The target was a bacterial (2Fe-2S)-binding protein.

Target sequence: MPKLTVEGVGEFEVPAGKRLVLALVDEAGVDQLHACGGKAACTTCKVEFVSGEPDQMTEAEKRVLAAKGLSGVRLSCQIACDADLAVRCVSRFAGSGRKNAGTRPGDAIDPPPAWTTKG

Starting nanobody, numbered sequentially along the chain: ELQLVESGGGLVQAGGSLTVSCAASGRSFEEFNMAWSRQAPGKERELVAGITFIGYTRYADTVKGRFTISRDNAKNTLYLQMNSLKPEDTAMYYCAANEYGDLTKPSAYDYWGQGTQVTVSG

Predicted complex (target, then binder):
Amino acid sequence: MPKLTVEGVGEFEVPAGKRLVLALVDEAGVDQLHACGGKAACTTCKVEFVSGEPDQMTEAEKRVLAAKGLSGVRLSCQIACDADLAVRCVSRFAGSGRKNAGTRPGDAIDPPPAWTTKG
Amino acid sequence: ELQLVESGGGLVQAGGSLTVSCAASGRSFEEFNMAWSRQAPGKERELVAGITFIGYTRYADTVKGRFTISRDNAKNTLYLQMNSLKPEDTAMYYCAANEYGDLTKPSAYDYWGQGTQVTVSG
């Protein structure tokens, strides 16, 4: 089982292939924002990688990061836990002023992934 | 604040086609997820099509294959191309927008236009 390390929170064993955004909520118990429900329609699921950042990303993630001018972050709804990962949660519900963290994302990456490389 | 104004509605024969438009102003259109909703007399408002700020689209089953949502960020305009129109498509059509919401949730949309009427006869 892949290990998910969340800086300042702990280390967790997670099911292989689980969406990172879901592992943050379920295994790590973090109040991670995912306002659009994991549909690549926001940036609130963003995290910073400490180690294990995948070389691949979905086209949807790439387009969102480019459209919002974001660097140094990844969209946790567009990443599957296929190997050991270490992240910082930089977009939390507490203190956000929002009514909730968003609709719970589905189990599969959405939109259907079209894989590309970073940058 | 973002302002939305629909146009292009009208009377059309069953089986025909029509394009409705939504002009956005006041804020940068390209930052928003957009949707078309419709409301027929005596019925609840229904989301029929949505498009994210990066162009990913979703459709209600009732219009899938017949309607196409698109956006032109340079013109700050949202479109809905409606083909193979049926009398059941008769409704007031509303443009909607959100920055951080689920495209499938009406409550996620913060900005709404006043609507344009589409009437399908026959």

All structures and binding outcomes here were predicted by computation, and none was measured in an experiment.

## Variant 1: F53→W

With F53→W, in the nanobody's CDR2, predicted affinity was far lower. The phenylalanine had rested against target residues A41, V64, A67 and K68, whereas the tryptophan variant could not be placed reliably. The larger double ring probably did not fit among them.

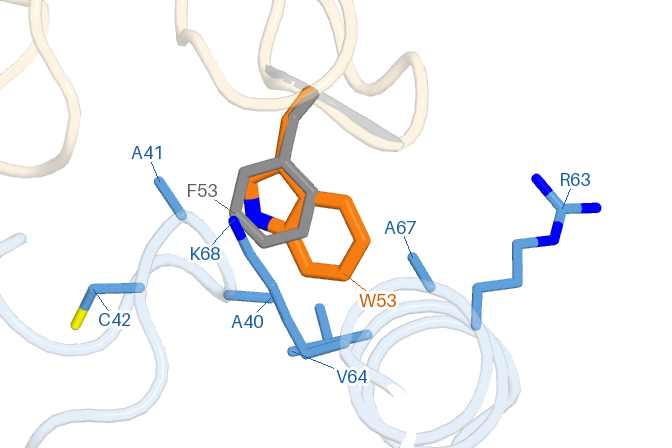
F53→W overlaid on the earlier pose, with the old side chain gray, the new one orange, and target residues, including A41, V64, A67 and K68, blue. Here and below, any dashes link polar atoms that lie close in one sampled model; the discussion ignores those that don't recur across predictions.

## Variant 2: D102→I

In CDR3, D102→I made the modelled interface deteriorate sharply. Aspartate had lain against target K39, forming a salt bridge with it and a hydrogen bond with target T103. Isoleucine can supply neither bond, which may explain why no dependable pose emerged.

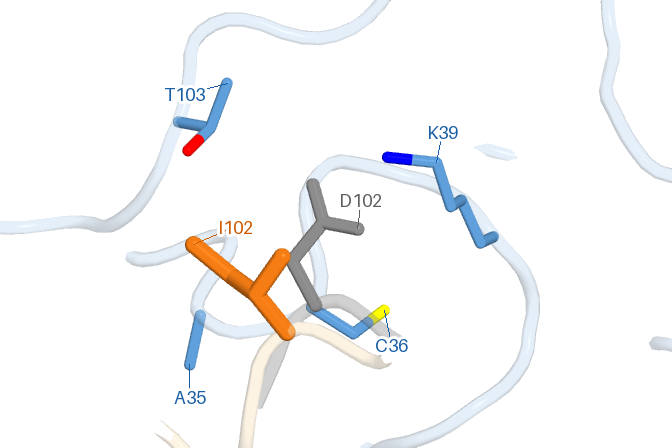
D102→I beside target A35, C36, K39 and T103.

## Variant 3: F53→S

Back in CDR2, F53→S was far inferior by the score. The ring's contacts with target A41, V64, A67 and K68 gave way to an uncertain pose. Since small, polar serine and bulky tryptophan both fared badly, this patch seemed to need a hydrophobic group of about phenylalanine's size.

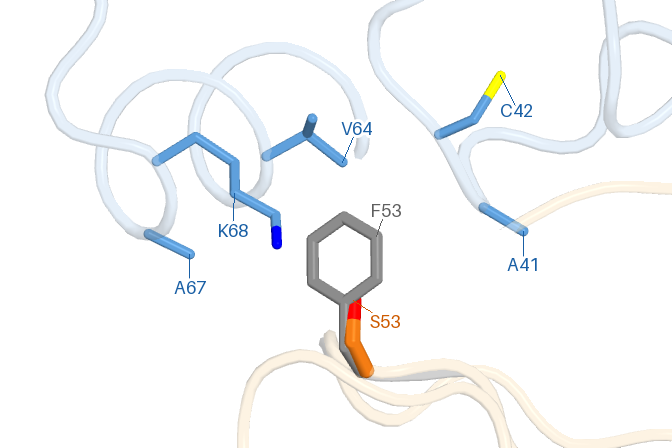
F53→S overlaid on the earlier pose, among target A41, V64, A67 and K68.

## Variant 4: Y56→M

Further along CDR2, Y56→M gave much lower predicted affinity. Tyrosine had leaned on target P111, and with methionine the complex had no convincing arrangement. Aromatic rings stack well on proline, and a flexible chain was probably a poor replacement for that flat face.

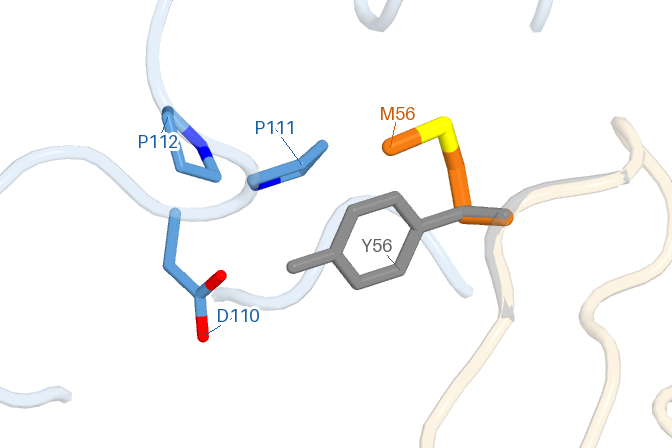
Y56→M superimposed on the earlier pose, near target D110, P111 and P112.

## Variant 5: Y56→K

The modelled interface deteriorated severely with Y56→K. Lysine might in principle have paired with nearby target D110, but no reliable pose was found. Both replacements removed the ring that met target P111, suggesting that neither hydrophobicity nor positive charge could stand in for it.

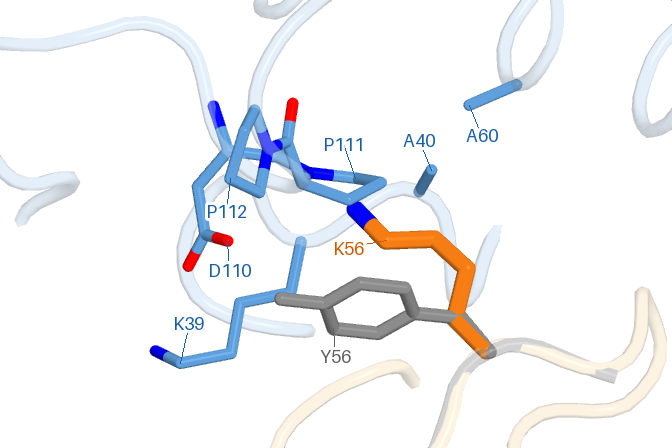
Y56→K superimposed on the earlier pose, with target K39, A60, D110 and P111.

## Variant 6: T57→P

T57→P, also in CDR2, gave higher predicted affinity and replaced the starting design as the incumbent, the best so far. Neither threonine nor proline touched the target consistently, so contacts did not explain the gain. Proline restricts the backbone and may have steadied its binder neighbours: Y56, and R58, which had formed a salt bridge with target D110 from the start.

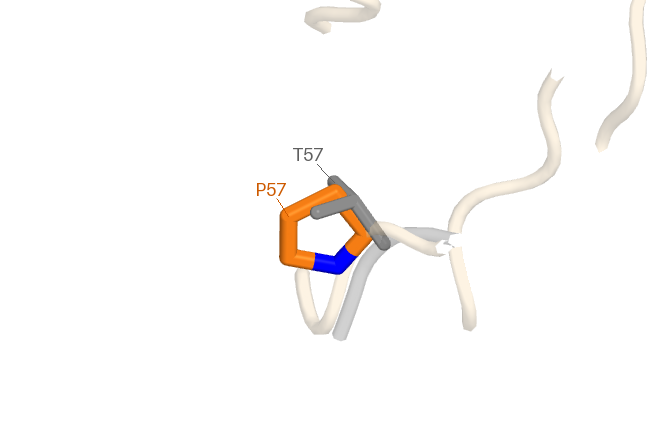
T57→P, with no target residue close enough to be drawn.

## Variant 7: I54→S

The CDR2 substitution I54→S was inferior to the new incumbent by the score. Isoleucine had covered A60, R63 and V64 on a target helix. Serine kept the latter two contacts and a backbone hydrogen bond to R63, but lost A60, probably leaving the helix less well covered.

Elsewhere, binder D102 lost its hydrogen bond to target T103. New contacts from binder F53 to target C42, and from binder D102 and T104 to target K39, did not compensate.

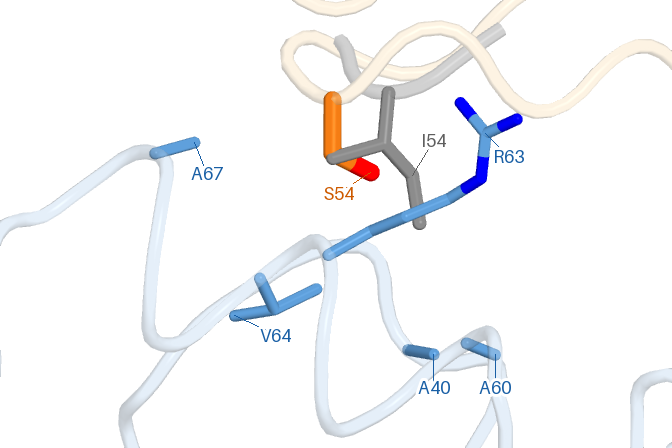
I54→S facing target A60, R63 and V64.

## Variant 8: D102→N

Predicted affinity was far lower after D102→N in CDR3. In the incumbent, aspartate touched target C36 and bonded with target K39 and T103; with asparagine, the binder's placement became uncertain. Asparagine has nearly the same shape and can still form hydrogen bonds, so the missing negative charge was the likely cause.

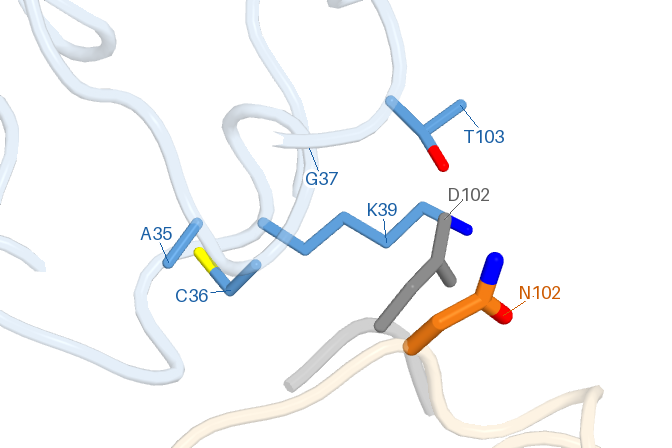
D102→N near target C36, G37, K39 and T103.

## Variant 9: G101→Q

One position earlier, G101→Q caused the modelled interface to deteriorate. Glycine and glutamine both only grazed target A35 and C36, so the contacts offered no clear reason. The loop may have relied on a backbone shape that glycine adopts more easily.

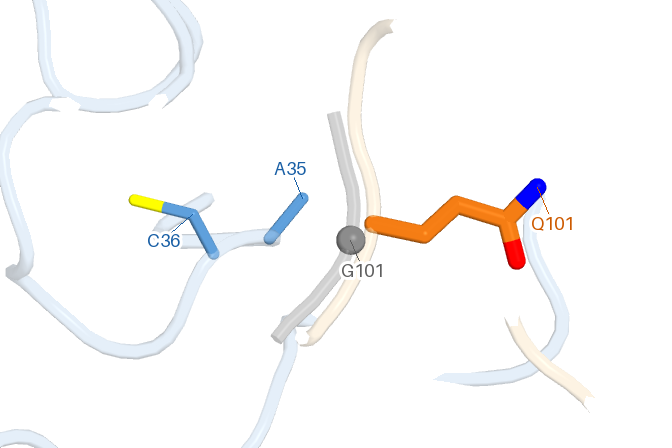
G101→Q beside target A35 and C36.

## Variant 10: N33→L

In CDR1, N33→L proved greatly inferior by the score. Asparagine had sat against target A41 and made a hydrogen bond to its backbone, while the leucine variant had no trustworthy pose. Leucine is similar in size but nonpolar, which pointed to the hydrogen bond as the important loss.

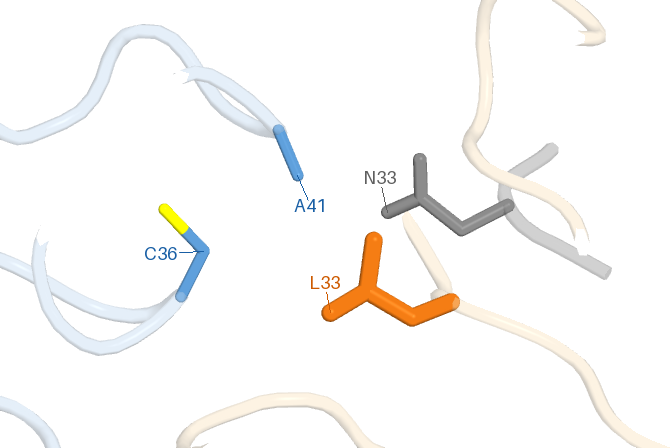
N33→L with target C36 and A41.

## Variant 11: S107→E

With S107→E in CDR3, the modelled interface improved, and the substitution joined T57→P in the incumbent. Neither residue made a lasting target contact, although binder D102 now packed against target K39. The benefit was presumably indirect, perhaps a small loop adjustment or longer-range attraction to the target's basic residues.

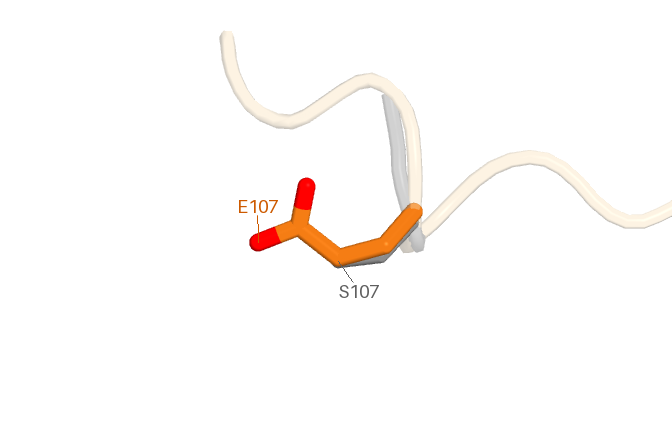
S107→E, with no target residue near enough to appear.

## Variant 12: Y100→I

Y100→I, in the same loop, lowered predicted affinity. In the incumbent, tyrosine lay against target C42 and K68 and made a hydrogen bond to target T43. Isoleucine met target T44 and R98 instead. Those contacts apparently did not make up for the reach of the ring and its polar tip.

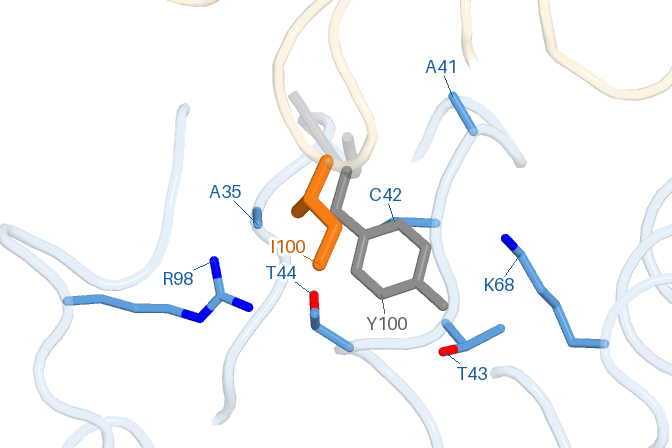
Y100→I among target C42, T43, T44, K68 and R98.

## Variant 13: T52→I

By the score, T52→I in CDR2 was inferior to the incumbent. Threonine had touched target A41, and isoleucine reached both A40 and A41, but binder D102 lost its contact with target C36. The extra bulk may have shifted the fit, adding local packing at the expense of CDR3.

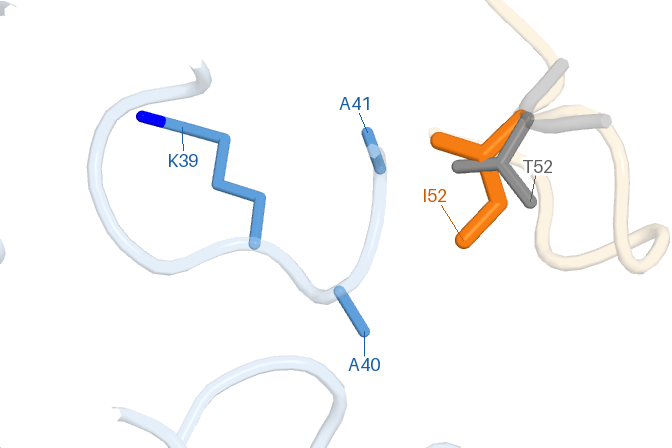
T52→I next to target K39, A40 and A41.

## Variant 14: N33→I

The CDR1 substitution N33→I left predicted affinity much lower. Asparagine had supplied a hydrogen bond to the backbone of target A41, and isoleucine yielded no credible pose. Two differently shaped hydrophobic residues had now fared alike, strengthening the case for a polar side chain here.

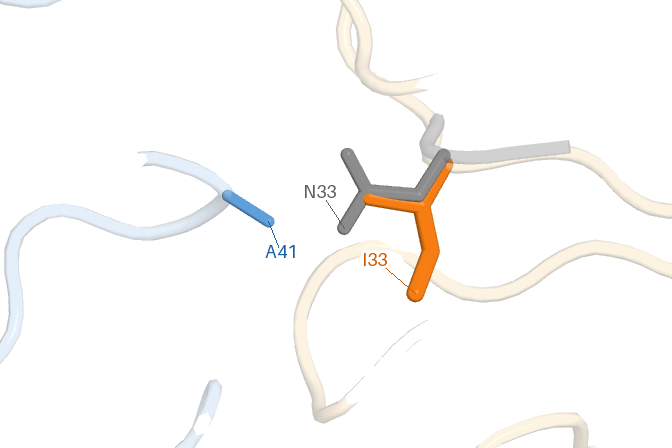
N33→I beside target A41.

## Variant 15: D102→I

When D102→I was applied to the current incumbent, the modelled interface deteriorated drastically. Aspartate had packed against target C36 and K39, with its salt bridge to K39 and hydrogen bond to target T103 intact. Isoleucine again left the pose unresolved, so T57→P and S107→E had not made the acidic group dispensable.

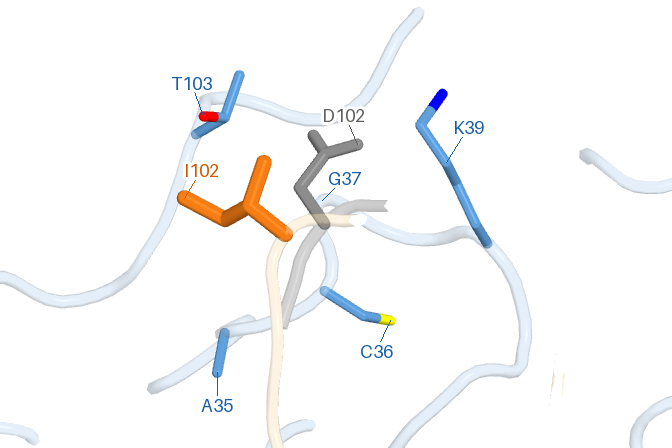
D102→I with target C36, G37, K39 and T103.

## Variant 16: L103→P

L103→P, in the binder's CDR3, was superior by the score and was carried forward. Leucine had only brushed target A41, whereas proline settled against both K39 and A41. Binder D102 gained packing on target T103, and binder T104 on target K39. Meanwhile, binder T52 and Y56 lost contact with target A41 and A60, respectively. The compact, rigid ring may have shaped CDR3 more closely around the target's K39, outweighing those losses.

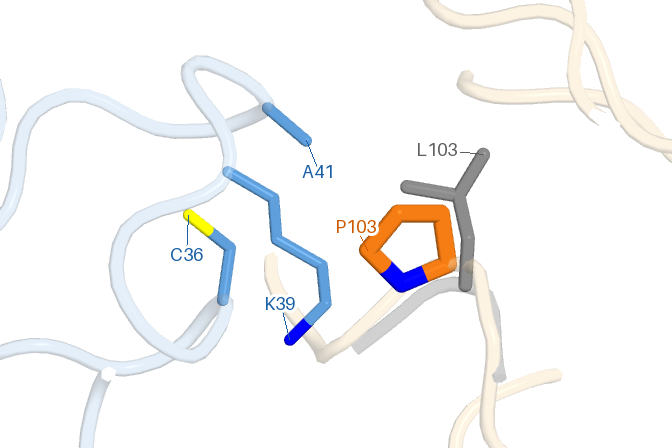
L103→P near target C36, K39 and A41.

## Variant 17: E31→L

Predicted affinity was essentially unchanged by E31→L in CDR1, and the incumbent stayed. Glutamate and leucine each made only glancing contact with target K68. Trading a charge for a hydrocarbon probably mattered little because this position lay at the rim of the interface.

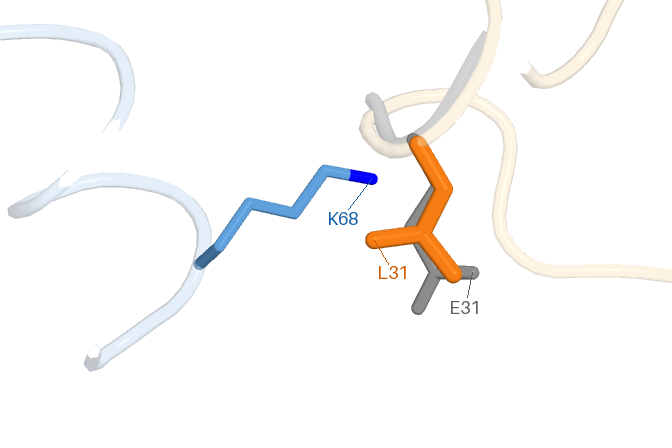
E31→L beside target K68.

## What the predictions favored

The best design overall combined T57→P, S107→E and L103→P, and its predicted affinity was far higher than that of the starting nanobody.

Final sequence: ELQLVESGGGLVQAGGSLTVSCAASGRSFEEFNMAWSRQAPGKERELVAGITFIGYPRYADTVKGRFTISRDNAKNTLYLQMNSLKPEDTAMYYCAANEYGDPTKPEAYDYWGQGTQVTVSG

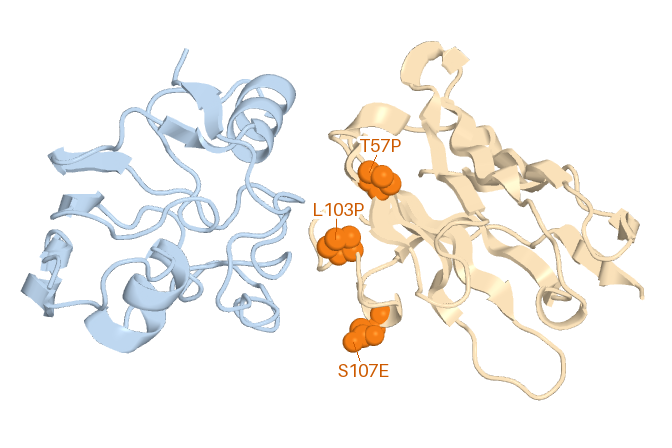
The whole final complex, with the target pale blue, the binder pale orange, and the side chains that differ from the start as orange spheres.

In the confidently modelled final complex, CDR2 supplied hydrophobic packing. The predictions favored phenylalanine at binder position 53 against target A41, V64, A67 and K68, a hydrophobic residue such as isoleucine at 54 along the target helix, and an aromatic ring at 56 on target P111.

On the target's loops, they favored specific polar partners: asparagine at binder position 33 for the backbone of A41, and negatively charged aspartate at 102 for K39 and T103. Binder P103, T104 and R58 also gathered around target K39, and R58 paired with target D110, although positions 58 and 104 were never varied. Away from direct contact, proline at binder position 57 and glutamate at 107 were preferred.

The predictions also favored keeping binder T52, Y100 and G101 over the replacements tried. The changes most to avoid in the binder were enlarging or removing the ring at 53, giving up the ring at 56, making 33 hydrophobic, and taking the charge away from 102.